The target, a DUF6894 domain-containing protein from Sphingomonadaceae, posed a mixed chemical problem: exposed hydrophobic side chains on a helix lay among charged residues and beside a loop offering backbone hydrogen bonds. A nanobody had to cover the greasy surface while compensating any polar groups it took out of water.

Target sequence: MARYLLHLHNRTGHTRDDEGLDLPDVAAARDEAIRSIRSILSSEILEGQMDLDGRIDICGEDGETLAVVRFSEAVQLKAEA

Starting nanobody: QVQLVESGGGLVQAGGSLRLSCAASESLSDSYAMGWFRQAPGPEREFVATILLGSPYTYYRNSVKGRFTISRDNAKNTVYLQMNNMKPEDTAVYYCAAVDLEYINKRGEPDYWGQGTQVTVSS

Predicted complex (target, then binder):
Amino acid sequence: MARYLLHLHNRTGHTRDDEGLDLPDVAAARDEAIRSIRSILSSEILEGQMDLDGRIDICGEDGETLAVVRFSEAVQLKAEA
Amino acid sequence: QVQLVESGGGLVQAGGSLRLSCAASESLSDSYAMGWFRQAPGPEREFVATILLGSPYTYYRNSVKGRFTISRDNAKNTVYLQMNNMKPEDTAVYYCAAVDLEYINKRGEPDYWGQGTQVTVSS
Repeated sequence: MARYLLHLHNRTGHTRDDEGLDLPDVAAARDEAIRSIRSILSSEILEGQMDLDGRIDICGEDGETLAVVRFSEAVQLKAEA
Repeated sequence: QVQLVESGGGLVQAGGSLRLSCAASESLSDSYAMGWFRQAPGPEREFVATILLGSPYTYYRNSVKGRFTISRDNAKNTVYLQMNNMKPEDTAVYYCAAVDLEYINKRGEPDYWGQGTQVTVSS
């Protein structure tokens, strides 16, 4: 178990994760980041806006960046007809 | 083809409560979110709340946090929006929507959405 901070960066700026989460490892933190990105994108779609230009930086408490998950990694785009 | 049917709209006095329901005609996979957006008189629609079907994640527009609660009943393929302490600015047509979050359409539109239900909050 370690504490991970999941910082959001998107077109409107960045949002620091001041609380963090206690998770088993970095792989669990990546799964959490994907769910968070999907939740954000669902809200954007419902508002009529979708912006895949973003990422979550997964950091330790010491400030080290351990992983990065881009919005484009969390979803796939449908082919247009 | 999935159909979404909203119910529970109506007229309520400020400070009152309403509960909206959205029934899906069939179950949706765990990759979906379901949620609500609203459109008041004027051009813009507003996100209200979403819930992921595959996890306990909920997300709210800041102006409704603490007043609205989204929930689901998987056995009934139904999502609910409990709206408490309602304000005149909550007046809008409320739409239920479903989005496949594994395969998102390039235009950023929901995969399914209903006809909407009018909610009016009088002061």

All structures and binding effects described here were computed, not measured. Residues are numbered sequentially along each chain, rather than by an antibody scheme. Every mutation was made in the nanobody's CDR2 or CDR3 binding loop, and each variant was built from and compared with the running best.

## Variant 1: Tyr57Arg and Ile104Val

In CDR2, Tyr57 hydrogen-bonded to target Glu32. In CDR3, Ile104 lay against target Leu41, Ile45, Met50 and Val75, pairing its backbone with Gln76 and Lys78. The mutations were predicted to be beneficial together, and both were carried forward.

Arg57 formed a salt bridge with target Glu32, while Val104 kept the backbone pairing but lost target Leu41. Charge complementarity plausibly helped, although neither mutation was tested alone.

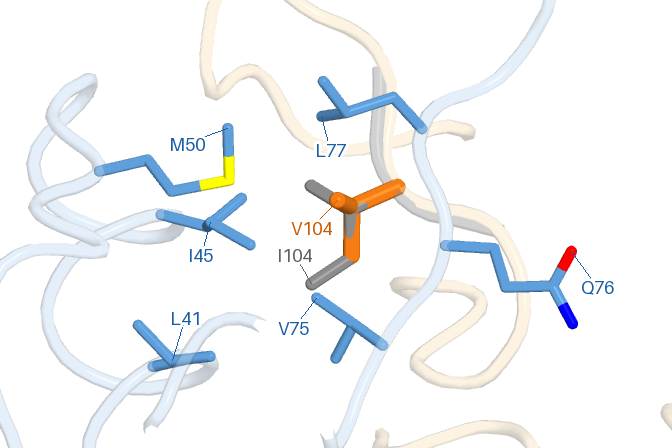
Ile104Val near target Leu41, Ile45, Met50 and Val75, with the old side chain gray, the new one orange and target residues blue. Here and below, any dashes link polar atoms that lie close in one sampled model; the text goes by what most predictions agree on, which may be fewer bonds.

## Variant 2: Asn105Leu and Gly108Asn

Within CDR3, Asn105 grazed target Met50 and Lys78, and Gly108 shared a backbone hydrogen bond with target Gln49. This pair was predicted to be strongly deleterious. No reliable bound arrangement emerged, leaving the cause unclear.

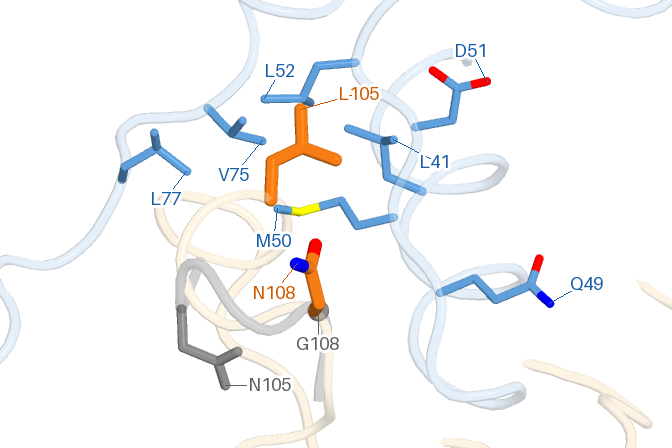
Asn105Leu and Gly108Asn, overlaid on the earlier pose, near target Gln49, Met50 and Leu77.

## Variant 3: Ala97Val and Val99Ser

Early in CDR3, Ala97 contacted target Leu46 and Val99 contacted target Ile45. The predicted effect was strongly deleterious, and the nanobody could not be placed with confidence. Serine may have covered the hydrophobic patch poorly, or the new valine may have crowded it.

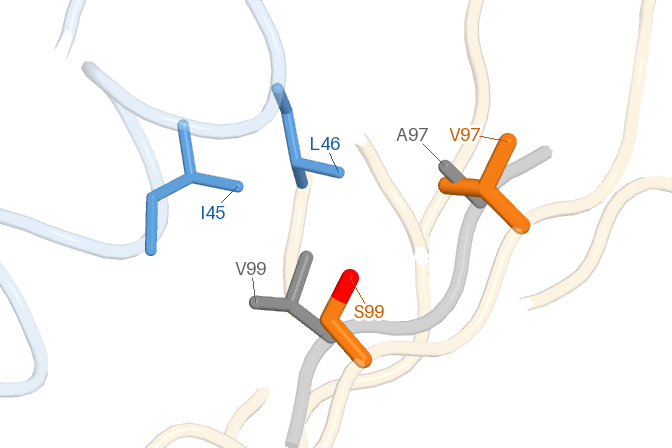
Ala97Val and Val99Ser beside target Ile45 and Leu46.

## Variant 4: Arg107Gly

Arg107 in CDR3 only brushed target Gly48. Removing its side chain was predicted to be neutral, and the mutation was not kept. Gly107 made no persistent contact, while nanobody Val104 gained one with target Leu77. The arginine apparently contributed little.

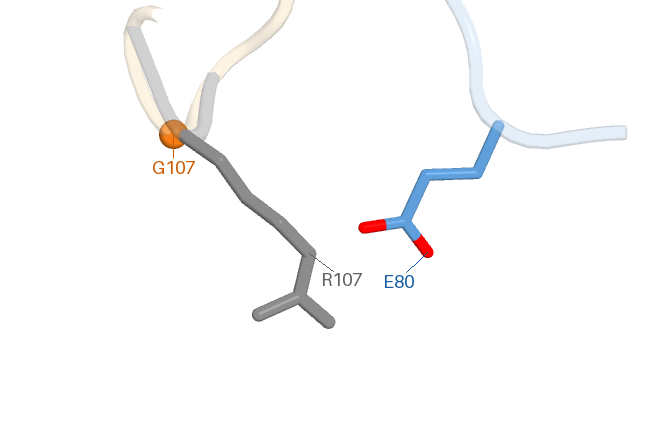
Arg107Gly shown with target Glu80.

## Variant 5: Ser55Ile and Pro110Gln

Ser55 in CDR2 just reached target Arg35, and Pro110 in CDR3 rested on target Ile45. Changing both was predicted to be highly deleterious and gave no dependable complex. Replacing a rigid, nonpolar ring with a flexible amide could have been costly, but Ser55Ile could also have been responsible.

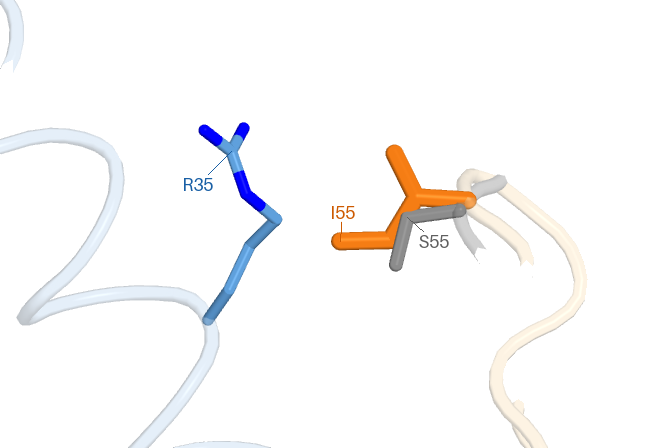
Ser55Ile, overlaid on the earlier pose, beside target Arg35.

## Variant 6: Gly108Asp

Gly108, the backbone partner of target Gln49, was now mutated alone. Aspartate was predicted to be strongly deleterious.

Asp108 leaned on target Met50 without that hydrogen bond. Nanobody Phe47 also lost a backbone hydrogen bond to target Glu47, and nanobody Arg57 and Tyr59 lost contact with target Ser39. A charge beside a hydrophobic surface may have unsettled the wider interface.

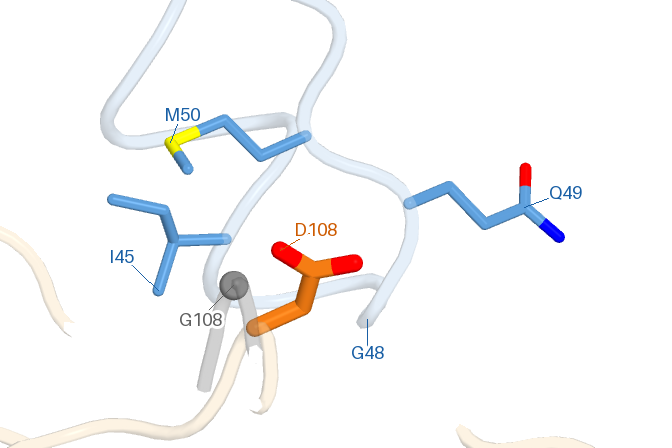
Gly108Asp among target Ile45, Gly48, Gln49 and Met50.

## Variant 7: Tyr103Leu and Gly108Lys

Tyr103 in CDR3 lay along target Gln76 and Lys78, while Gly108 bonded to target Gln49. A strongly deleterious effect was predicted, with no trustworthy placement. Charge at position 108 was again a possible cause, as was losing the aromatic ring.

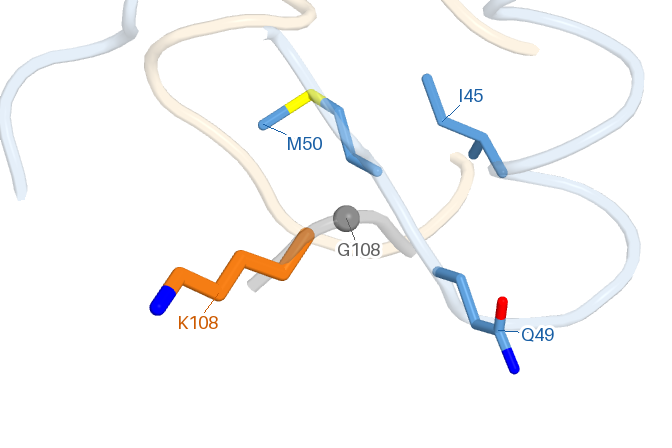
Gly108Lys, overlaid on the earlier pose, near target Ile45, Gln49 and Met50.

## Variant 8: Tyr59Leu

Tyr59 in CDR2 sat against target Ser39 and Ser43. Leucine was predicted to be beneficial and joined the running best.

Leu59 only skimmed target Ser39, Ile40 and Ser43, while nanobody Val104 gained contact with target Leu77. The local contacts did not explain the gain, though a smaller side chain may have let the nanobody settle more comfortably.

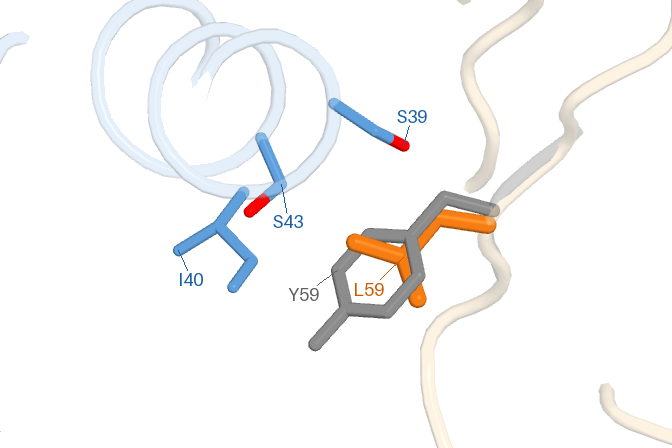
Tyr59Leu beside target Ser39, Ile40 and Ser43.

## Variant 9: Asp111Leu

Asp111, late in CDR3, formed a salt bridge with target Lys78. Its replacement was predicted to be strongly deleterious. No reliable complex was available to inspect, but leucine cannot pair with a positive charge, making the lost bridge a likely cause.

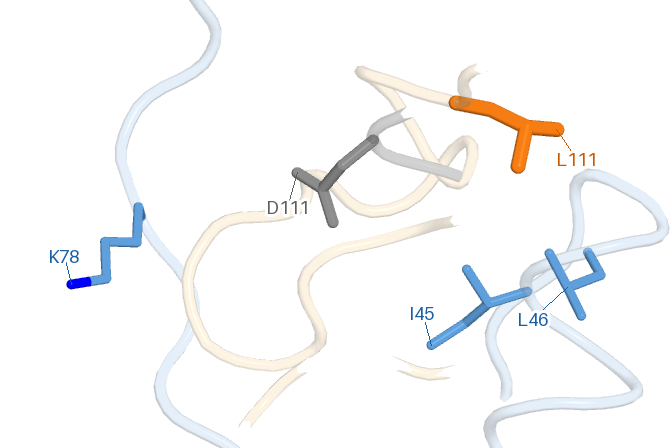
Asp111Leu with target Ile45, Leu46 and Lys78.

## Variant 10: Leu101Ile and Asp111Ser

Leu101 in CDR3 contacted target Arg38 and Ser42, and Asp111 paired with target Lys78. The combination was predicted to be highly deleterious.

Ile101 added target Leu41 to its contacts, but Ser111 had no lasting partner. Nanobody Thr50 lost its packing against the helix, and nanobody Phe47 lost its hydrogen bond. The missing salt bridge was a plausible contributor.

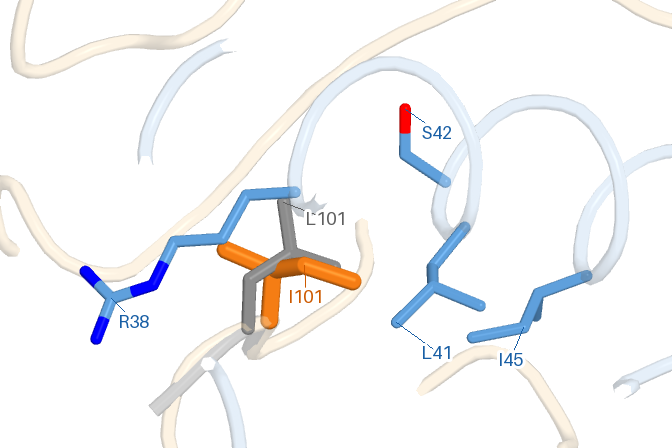
Leu101Ile among target Arg38, Leu41, Ser42 and Ile45.

## Variant 11: Ser55Thr and Leu101Lys

Ser55 lightly touched target Arg35, whereas Leu101 rested against target Arg38 and Ser42. These mutations were predicted to be strongly deleterious, leaving the bound arrangement uncertain. Lys101 might have been repelled by target Arg38, though its effect was not isolated.

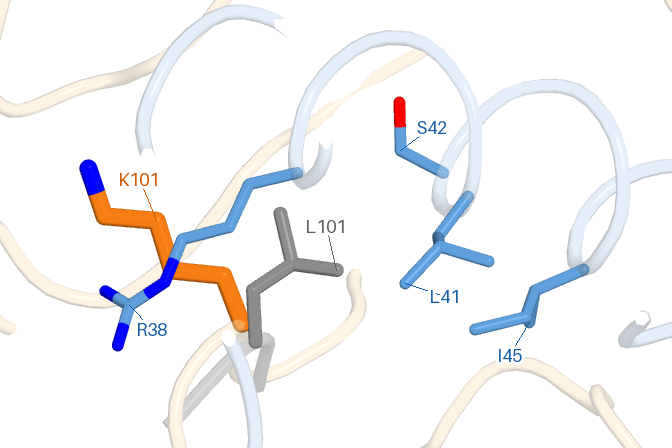
Leu101Lys, overlaid on the earlier pose, near target Arg38, Leu41, Ser42 and Ile45.

## Variant 12: Thr50Arg and Gly108Leu

Thr50 in CDR2 hydrogen-bonded to target Ser42 and contacted Leu46. Gly108 by now only grazed target Ile45, Gly48, Gln49 and Met50. The prediction was strongly deleterious, with no convincing complex. Arginine may have been too long for the threonine's place against the helix, although the two effects could not be separated.

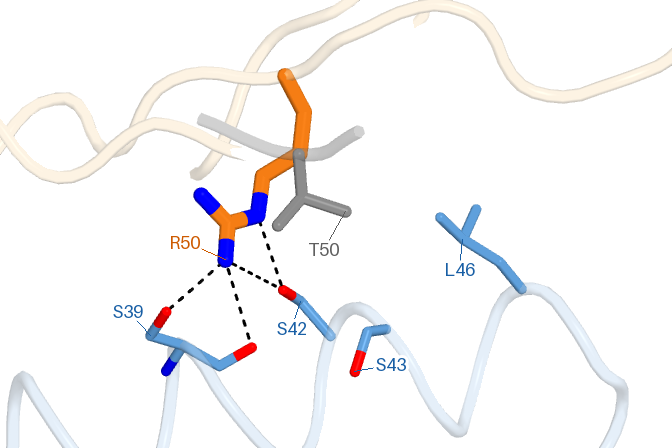
Thr50Arg beside target Ser39, Ser42, Ser43 and Leu46.

## Variant 13: Ser55Gln and Val99His

Ser55 sat at the edge of target Arg35, and Val99 covered target Ile45. This variant was predicted to be highly deleterious and could not be positioned reliably. As in variant 3, a more polar residue at position 99 may have suited the patch poorly, but a second mutation again clouded the inference.

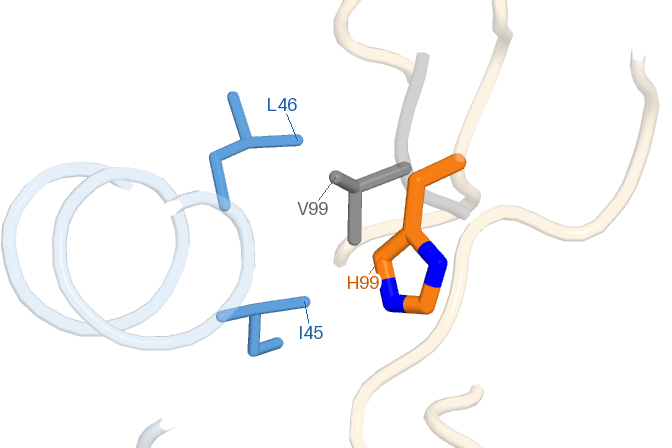
Val99His beside target Ile45 and Leu46.

## Variant 14: Val104Met and Pro110Leu

Val104 nestled among target Met50, Val75 and Leu77, while Pro110 contacted target Ile45. Enlarging both was predicted to be deleterious.

Met104 kept the backbone pairing and traded target Leu77 for Ile45. Leu110 reached target Ile45 and Leu46, but nanobody Thr50 lost contact with the latter. The extra bulk seemed to rearrange the packing without improving it.

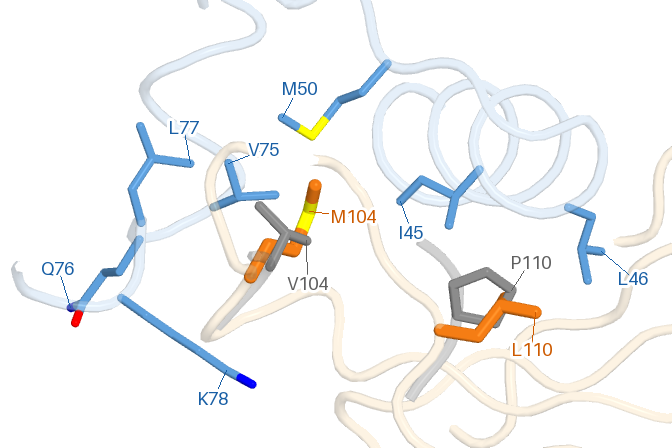
Val104Met and Pro110Leu among target Ile45, Leu46, Met50, Val75 and Leu77.

## Variant 15: Asp111Tyr

Asp111, the charged partner of target Lys78, was exchanged for an aromatic residue. Tyrosine was predicted to be strongly deleterious. It only brushed the lysine, and nanobody Thr50 lost target Leu46, although nanobody Leu52 gained target Arg38. Alongside the leucine and serine results, this suggested that the negative charge mattered.

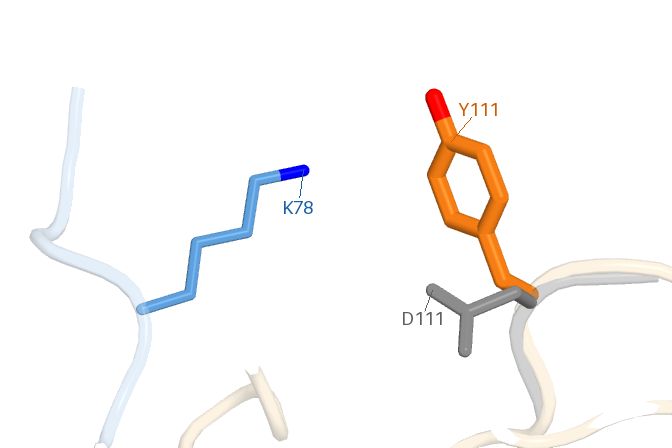
Asp111Tyr beside target Lys78.

## Variant 16: Lys106Pro and Gly108Leu

Lys106 in CDR3 contacted target Leu77 and formed a salt bridge with Glu80, while Gly108 made glancing contacts around target Gln49. The pair was predicted to be neutral and was not kept.

Pro106 lost the bridge, Leu108 settled against target Gly48, Gln49 and Met50, and nanobody Pro110 lost target Ile45. Gains and losses may have cancelled. Position 108 could thus hold leucine in this context, pointing suspicion toward Thr50Arg in variant 12.

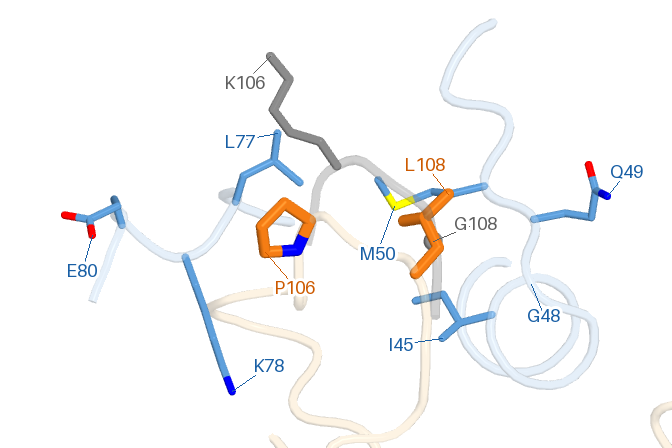
Lys106Pro and Gly108Leu near target Gly48, Gln49, Met50, Leu77 and Glu80.

## Variant 17: Leu52Tyr and Glu102Lys

Leu52 in CDR2 lay against target Arg35, and Glu102 in CDR3 paired its backbone with target Gln76. The predicted outcome was strongly deleterious, without a credible bound structure. Either the larger ring or the charge reversal could have been responsible.

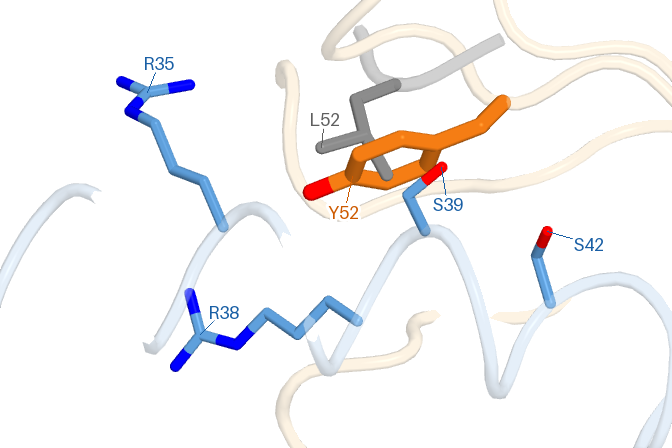
Leu52Tyr near target Arg35, Arg38, Ser39 and Ser42.

## The resulting design and the target's preferences

The overall best was variant 8, carrying Tyr57Arg, Tyr59Leu and Ile104Val. It was predicted to be far better than the starting nanobody, with moderate confidence in its interface.

Final nanobody: QVQLVESGGGLVQAGGSLRLSCAASESLSDSYAMGWFRQAPGPEREFVATILLGSPRTLYRNSVKGRFTISRDNAKNTVYLQMNNMKPEDTAVYYCAAVDLEYVNKRGEPDYWGQGTQVTVSS

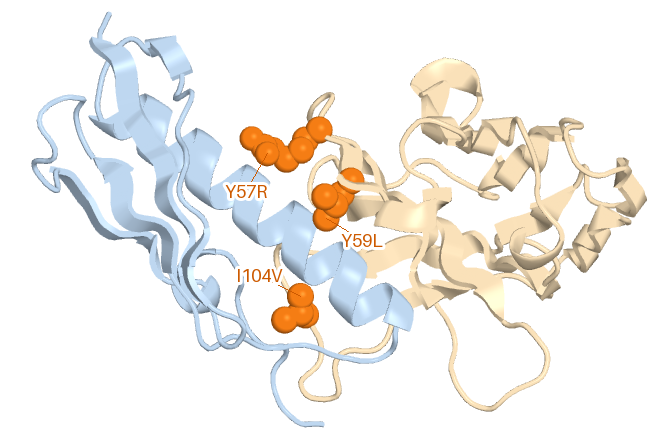
The whole final complex, with the target pale blue, the nanobody pale orange and side chains that differ from the start as orange spheres.

The predictions favored nonpolar cover for target Ile45 and Leu46, supplied by nanobody Val99, Pro110 and framework Phe37 and Phe47. Beside these, the nanobody's small, polar Thr50 and aliphatic Leu101 fitted against target Ser42. Backbone at nanobody positions 102 and 104 paired with the target loop, with a compact hydrophobic side chain at 104.

Around this core, the predictions favored complementary charges, most clearly nanobody Asp111 opposite target Lys78. Nanobody Arg57 and Arg61 likewise met target Glu32 and Glu47, and leucine was preferred to tyrosine at nanobody position 59.

The clearest things to avoid in the nanobody were removing the acid at 111 and introducing aspartate at 108. Paired mutations argued more tentatively against polar residues at 99 or 110, positive charge at 50 or 101, and enlarging 104 and 110 together.